Shaping a nanobody against holo-[acyl-carrier-protein] synthase

The target was holo-[acyl-carrier-protein] synthase from an unclassified member of Candidatus Margulisiibacteriota. The binding site combined helical surfaces, the edge of a strand and a loop, and the binder was a nanobody of 118 residues.

Target sequence: MIGIDIVEVSRIKKIIDAYGDKFLKKVFSAGEIKYSTVSPEMQYQRFAVRFAAKEAVVKALGTGFRTITWKDIEIVKNDMDKPLVKLSEKASTFCEQQGIKNIHVSLSHTRNYAVANVLLEKSYQGLSQ

Starting nanobody: EVQLVESGGGLVQPGGSLRLSCAASGYTDLLIEMGWYRQAPGKGREFVAAISFLGSTRYADSVKGRFTISRDNSKNTVYLQMNSLRAEDTAVYYCAAKSLDSDTELYWGQGTQVTVSS

In silico complex, binder last:
């Protein structure tokens, strides 16, 4: 299953400017906020692409309003600065029940737009390797 | 208090189309998601479609390709275009919304009946 989402950076900036920490803390982890705000000139692109990634995951899962939320999906970086999806305990349990083995993410942005592509990797049952 | 008013339900033949609307009023904070649930007789309420304040959409598998959700942020109104309707789409359709302030609560409309029958 593939999910994709595009976020206009100016629109996310308007929401962050209007609602501040109320919005940020509802959507982003402390780690995501810290990483995004380290560079003032890049912060809105960093927020936008992380939001796009969360929306792409939720879209690919196709769940209702309360099953998986944006905060259940954290974008982290590994030792090679590669973005990875980290799930909350609730989201991880849901994915296991749906036979989802891994979630892969690819992120990109320009000054004006952020895009995320997500691949849900399913577990194979009964297949020879 | 957030109020959600649905309209557009009715009786339609199989293969037909309907367009539902839901207008929100009384909100004091951003409505971060709006969408639709449905409840058939004798069944639980099930998710149909949702759209975020930035326009990202998601659908239950049972309606993908047939239903389209859209949102007019200037009016805080959400629409559900339902095409290729089937008997199993018969249900009371409820508008739902989630506010930025709400941790877990959804606001619900009163529901509008959709009946698909020959």
């Amino acid at each position: 299953m593939i999910g994709i989402d595009i976020v206009e950076v100016s629109r996310i900036k308007k929401i962050i400017d209007a609602y501040g920490d109320k919005f940020l803390k509802k959507v982003f982890s402390a780690g995501e906020i810290k990483y995004s705000t380290v560079s003032p000139e890049m912060q809105y692109q960093r927020f936008a692409v992380r939001f796009a990634a969360k929306e792409a995951v939720v879209k690919a899962l196709g769940t209702g309003f309360r099953t998986i939320t944006w905060k259940d999906i954290e974008i982290v970086k590994n030792d090679m600065d590669k973005p990875l999806v980290k799930l909350s305990e609730k989201a991880s349990t849901f994915c296991e029940q749906q036979g989802i083995k891994n979630i892969h993410v690819s992120l990109s942005h320009t000054r004006n737009y952020a895009v995320a592509n997500v691949l849900l990797e399913k577990s194979y049952q009964g297949l020879s390797q | 208090e957030v109020q959600l008013v649905e309209s557009g339900g009715g009786l339609v033949q199989p293969g037909g189309s309907l367009r539902l609307s839901c207008a929100a009023s009384g909100y004091t904070d951003l409505l971060i998601e709006m969408g639709w649930y449905r409840q058939a007789p004798g069944k639980g309420r099930e998710f149909v479609a949702a759209i975020s304040f930035l326009g990202s959409t998601r659908y239950a598998d049972s309606v993908k390709g047939r239903f389209t959700i859209s949102r007019d942020n200037s009016k805080n109104t959400v629409y559900l275009q339902m095409n290729s309707l089937r008997a199993e789409d018969t249900a009371v359709y409820y508008c739902a919304a989630k506010s930025l302030d709400s941790d877990t609560e959804l606001y619900w409309g009163q529901g509008t009946q959709v009946t698909v029958s020959s």

All structures and binding effects described here were computed rather than measured. Residues are numbered sequentially along each chain, not by an antibody convention. Every mutation was made in the nanobody, and each trial was built on and compared with the best design so far, called the reference.

Trial 1 made F53R in CDR2, where the phenylalanine packed against target I15, F23, F51 and W70. The variant was predicted to bind far worse and was dropped. No reliable pose emerged, so its contacts are unknown, but a charged side chain was probably a poor match for such hydrophobic surroundings.

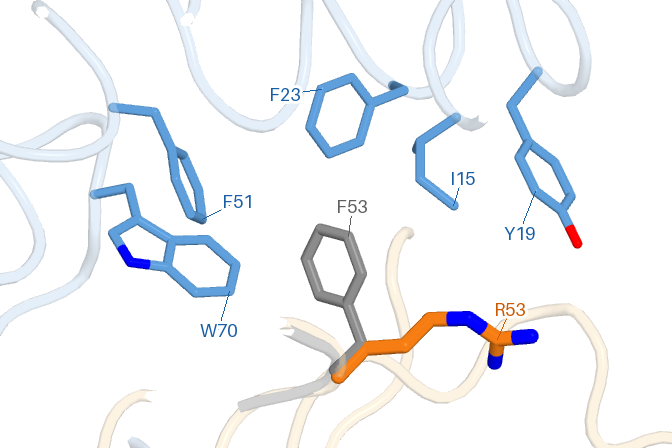
F53R laid onto the earlier pose, with the old side chain gray, the new one orange and target I15, Y19, F23, F51 and W70 blue. In every panel, a dashed line is a polar contact in that particular model; a bond that most other predictions lack is treated as absent in the text.

Trial 2 made I32L in CDR1, where the isoleucine touched target W70. With this change the binder was predicted to bind more tightly, and it became the reference. Leucine kept W70 and also reached target F23 and K26. It branches farther from the backbone than isoleucine, which likely let the same volume fit more of this surface.

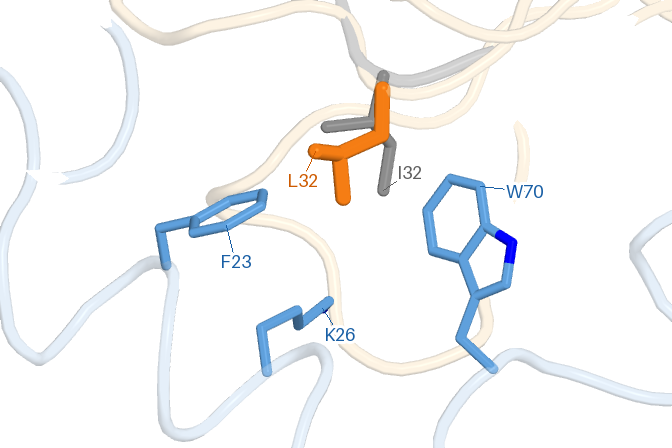
I32L with target F23, K26 and W70.

Trial 3 made S52N+L106I. In CDR2, S52 hydrogen-bonded to target E55 and touched W70; in CDR3, L106 lay against target F65 and R66. The new form performed far better than the reference in prediction, and both mutations were carried forward. N52 kept the bond to E55, and I106 kept both of the leucine's partners. The contacts did not explain so large a gain, and neither mutation could be credited alone.

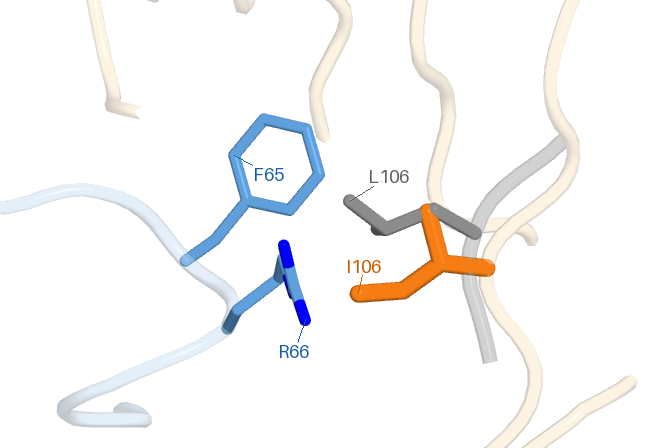
L106I with target F65 and R66.

Trial 4 made R58P+Y59R in CDR2. R58 lay along target V58 and K59 and hydrogen-bonded to the backbone of T63, whereas Y59 only grazed target G62. According to the model, the pair greatly decreased binding. P58 barely reached target K59, and R59 found no lasting partner. Losing the arginine's packing and hydrogen bond at 58 was a plausible cause, though proline may also have strained the backbone.

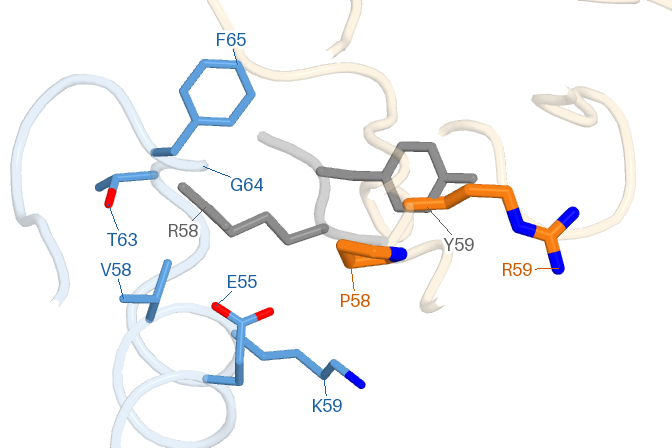
R58P+Y59R with target E55, V58, K59, T63, G64 and F65.

Trial 5 made G35S at the end of CDR1, where the glycine lightly touched target F65. The predicted outcome was a loss. Serine made no steady contact, while binder A50 lost target F65, and E33 and F53 lost target W70. Even a small side chain here seemed to disturb the neighboring packing.

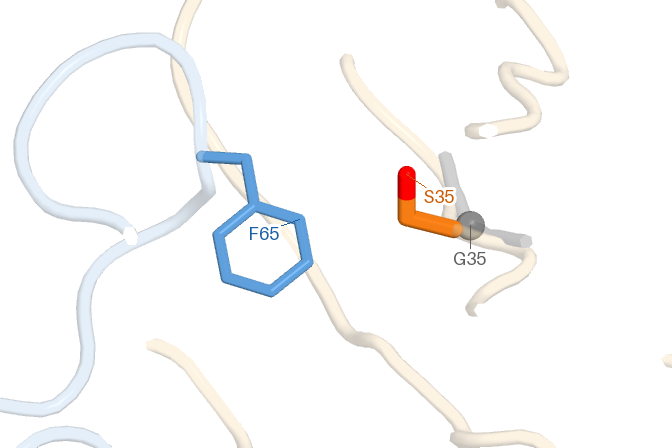
G35S with target F65.

Trial 6 made Y59S+S102E. Y59 brushed target G62, and the backbone of S102, in CDR3, hydrogen-bonded to target K26. The prediction showed no real gain or loss, so the reference stayed. S59 still brushed G62, E102 had no stable contact, and binder D101 lost its salt bridge to target K22. These polar links appeared dispensable, and adding an acid near the target's lysines created no new pairing.

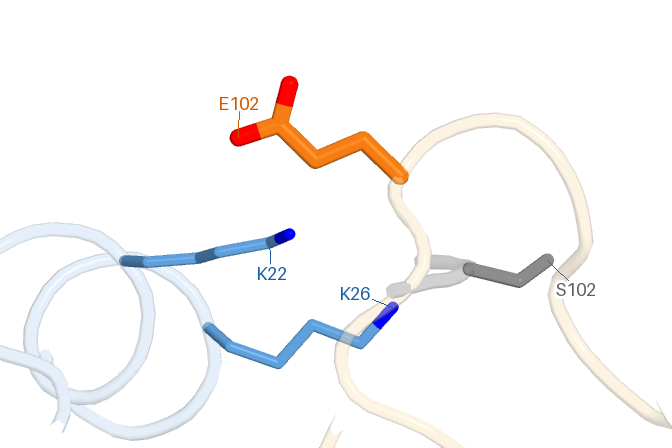
S102E with target K22 and K26.

Trial 7 made T57P+K98L. T57, in CDR2, scarcely touched target K59, and K98, in CDR3, packed against target F65. The resulting binder was predicted to bind more tightly and became the reference, now carrying I32L, S52N, L106I, T57P and K98L. Both new residues kept their predecessors' contacts. Leucine may have suited the aromatic ring without bringing a charge, and proline may have stiffened CDR2, but the trial did not separate these effects.

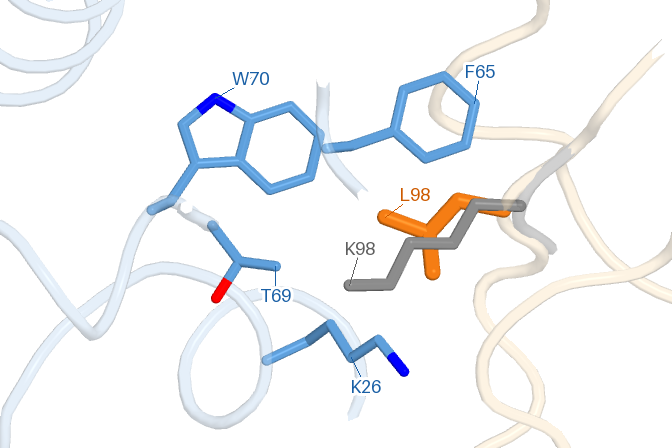
K98L with target K26, F65, T69 and W70.

Trial 8 made R58F, again replacing the arginine that spanned target V58, K59 and T63. This form performed far worse than the reference in the model. Phenylalanine still packed on V58 and K59 and added G64, but could not hydrogen-bond to the T63 backbone. Proline had lost that bond too, which suggested that the arginine's polar tip mattered and packing alone could not replace it.

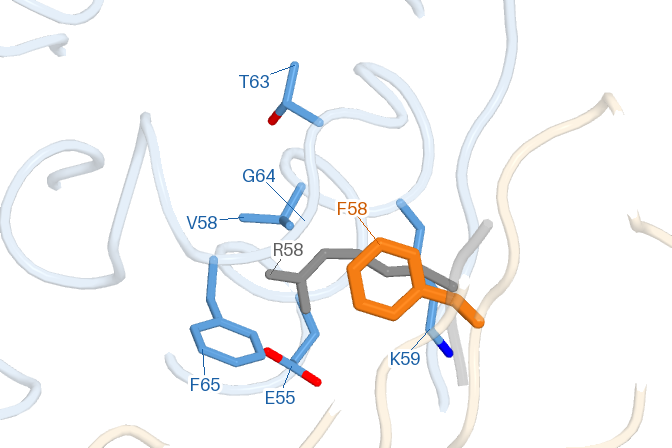
R58F with target E55, V58, K59, T63, G64 and F65.

Trial 9 made A50L+L54E in CDR2. A50 sat against target F65, while L54 packed on target R11 and F51 and bonded to R11 through its backbone. The model indicated a large decrease in binding. It offered no trustworthy pose to inspect. Leucine may have crowded F65, or glutamate may have been unwelcome beside F51 despite the nearby arginine.

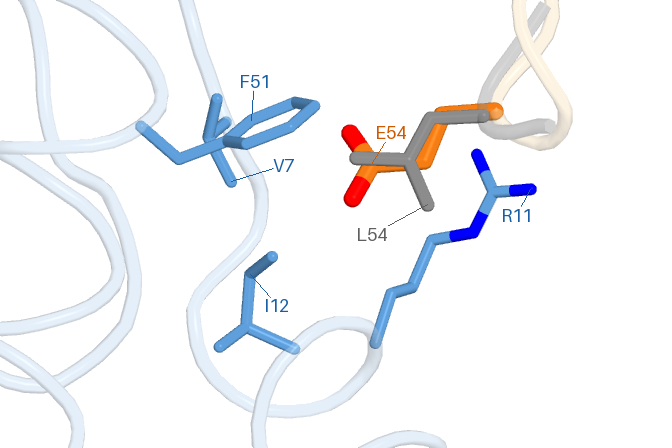
L54E laid onto the earlier pose, with target V7, R11, I12 and F51.

Trial 10 made F53L+S56G in CDR2. F53 now packed against target I15, F23 and F51, and S56 hydrogen-bonded to target D5 and K59. The computed result was a loss. L53 retained all the ring's partners, but G56 formed neither hydrogen bond and only skimmed target E55. The missing hydroxyl was a likely cost, although leucine may also have filled the hydrophobic patch less well.

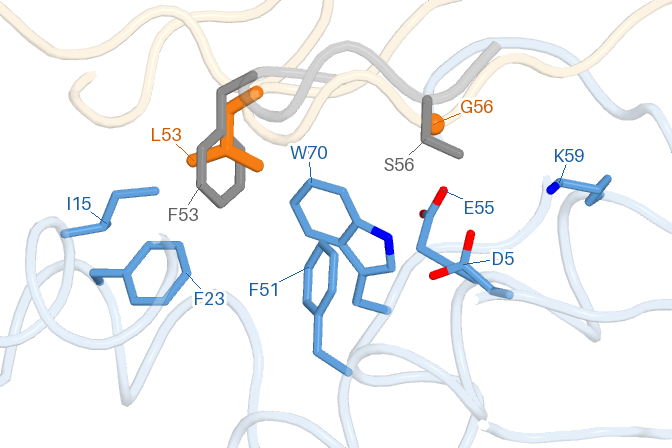
F53L+S56G with target D5, I15, F23, F51, E55, K59 and W70.

Trial 11 made L30Q+L54G. L30, in CDR1, covered target I15 and Y19, and L54 lay on target R11 and F51. The variant was predicted to bind far worse and was discarded. Q30 kept Y19 and hydrogen-bonded to target K22 but lost I15, while G54 hardly touched R11. Binder D29 also lost its salt bridge to K22. New hydrogen bonds apparently could not repay the loss of hydrophobic packing.

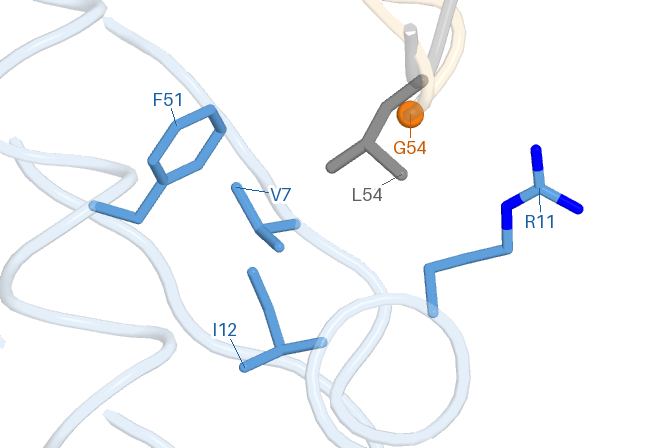
L54G with target V7, R11, I12 and F51.

Trial 12 made L30F+A96L, replacing the leucine on target I15 and Y19 and a CDR3 alanine on target F65. With both changes, the binder was expected to bind more loosely. F30 kept the same partners and L96 added target R66, but the D29 salt bridge disappeared, as did the hydrogen bond from framework Y37 to the target F65 backbone. The added bulk may have displaced these polar contacts.

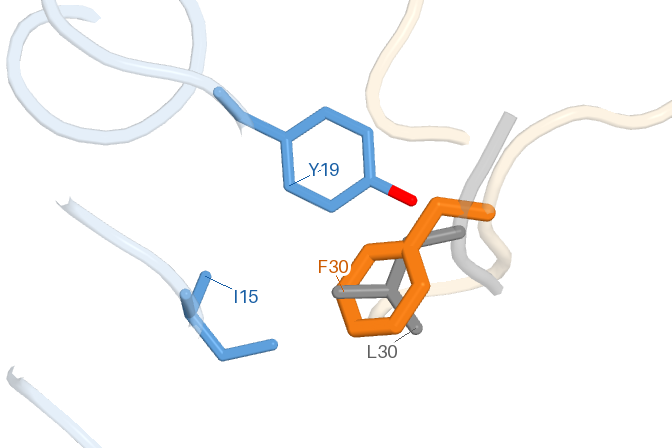
L30F with target I15 and Y19.

Trial 13 made I106W, where the isoleucine rested on target F65 and R66. The predicted performance fell far below that of the reference. Tryptophan touched the same residues, but binder E33 lost target F65 and W70, and Y37 lost its bond to the F65 backbone. A position that had accommodated leucine and isoleucine probably could not take the large ring without upsetting its neighbors.

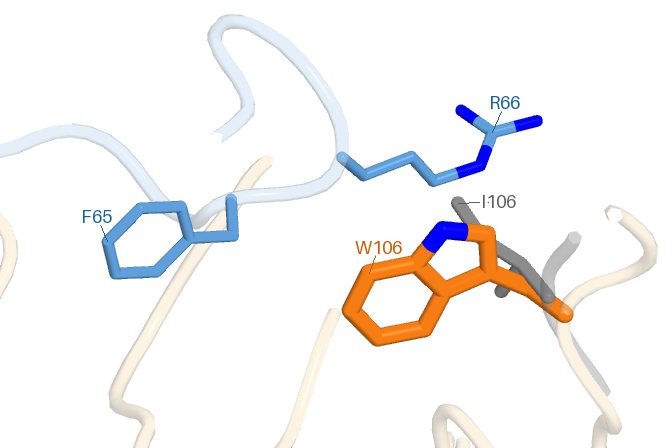
I106W with target F65 and R66.

Trial 14 made S99E+L100P in CDR3. S99 barely met target K26, whereas L100 packed against target Y19, K22, F23 and K26. In the model, the pair sharply reduced binding. The pose shifted, E99 had no steady partner, and P100 retained only K26. Proline probably removed a hydrophobic anchor and reshaped the loop, though the glutamate may have contributed.

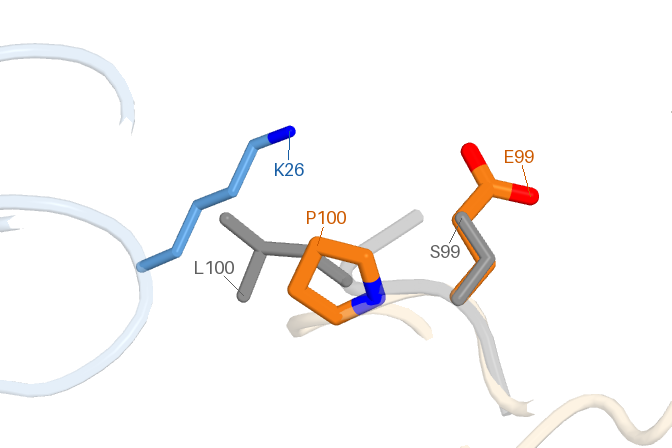
S99E+L100P with target K26, the old binder laid onto the new pose.

Trial 15 made D29W+E33W in CDR1. D29 formed a salt bridge with target K22, and E33 packed on target F65 and W70, close to the like-charged E55. Relative to the reference, the predicted outcome was a loss. W29 traded the salt bridge for packing on target Y19, and W33 kept only F65, which binder A96 and L98 no longer touched. Any relief of charge repulsion was seemingly outweighed by these losses.

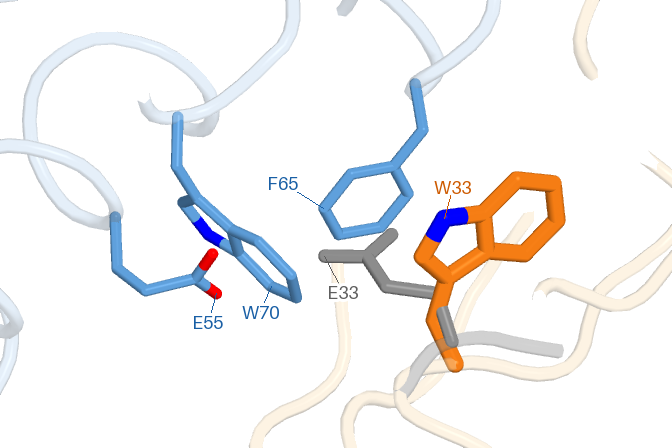
E33W with target E55, F65 and W70.

Trial 16 made S56T+P57L in CDR2. S56 bonded to target D5 and K59, and P57 just grazed K59. The variant was predicted to bind far worse and was set aside. Despite its hydroxyl, T56 made only faint contact with target D5, E55 and K59, and L57 had no lasting contact. The serine's hydrogen bonds may have required a geometry that either mutation could have disturbed.

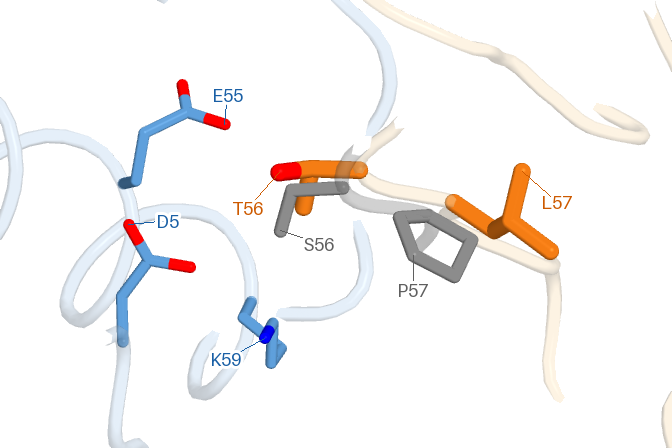
S56T+P57L with target D5, E55 and K59.

Trial 17 made P57T+L100I, restoring threonine beside target K59 and replacing the leucine on target Y19, K22, F23 and K26. The binder was predicted to bind about as before, and the reference was retained. T57 still only grazed K59. I100 kept all but K26, which binder L98, S99 and D103 now contacted. Unless the two effects cancelled, isoleucine served at 100 and proline was not essential at 57, hinting that K98L had mattered more in trial 7.

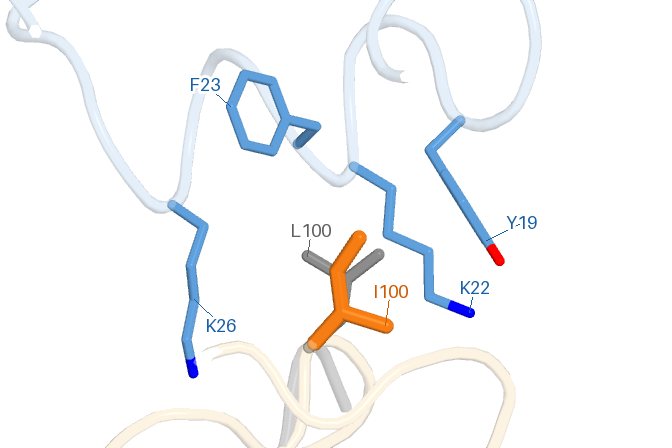
L100I with target Y19, K22, F23 and K26.

Trial 18 made F53L+L98P. F53 packed against target I15, F23 and F51, and L98 against target F65. This form performed far worse than the reference in prediction. P98 still touched F65, but L53 kept only I15 while gaining a backbone bond to target R11. Since L53 had kept its partners in trial 10, proline may have altered how the binder sat, though neither mutation was tested alone.

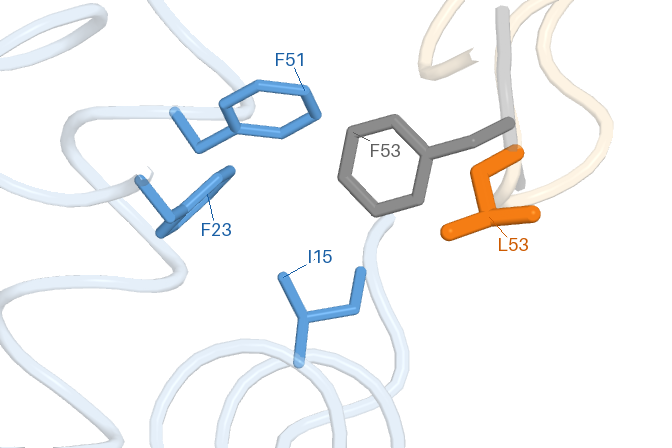
F53L with target I15, F23 and F51.

The best design overall was that of trial 7, I32L+S52N+T57P+K98L+L106I. It was predicted to bind far better than the starting nanobody, with a confidently modelled interface.

Final nanobody: EVQLVESGGGLVQPGGSLRLSCAASGYTDLLLEMGWYRQAPGKGREFVAAINFLGSPRYADSVKGRFTISRDNSKNTVYLQMNSLRAEDTAVYYCAALSLDSDTEIYWGQGTQVTVSS

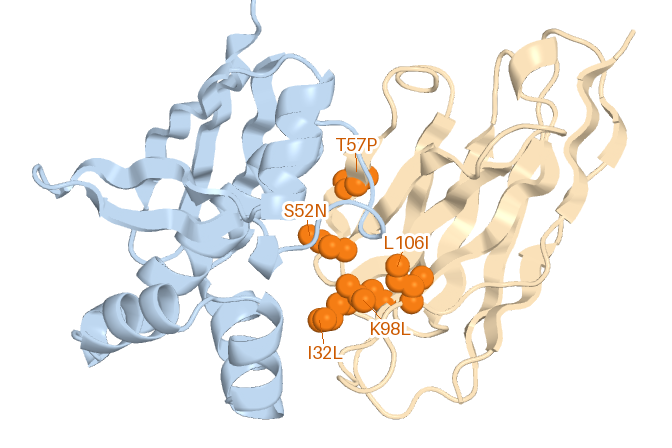
The final complex, with the target pale blue, the binder pale orange and side chains that differ from the start shown as orange spheres.

The predictions favored well-fitted hydrophobic side chains over the target's helical patch of I15, Y19, F23, F51 and W70. The binder supplied phenylalanine at 53, leucines at 30, 32 and 54, and leucine or isoleucine at 100. Around target F65 and R66, they favored moderate aliphatic residues, L98 and I106, with small residues kept at 35, 50 and 96.

The favored polar contacts ran from binder R58 to the target T63 backbone, N52 to target E55, S56 to target D5 and K59, and Y37 to the backbone of the F65 loop. The salt bridge from D29 to target K22 was also retained, while binder positions 59 and 102 appeared tolerant.

Taken singly, the changes to avoid in these predictions were arginine at 53, phenylalanine at 58, tryptophan at 106 and serine at 35. Paired mutations argued less directly against proline at 58, 98 or 100, charge or glycine at 54, replacing S56, and extra bulk around target F65. Overall, the modelled site preferred close fit and preserved hydrogen bonds to larger side chains.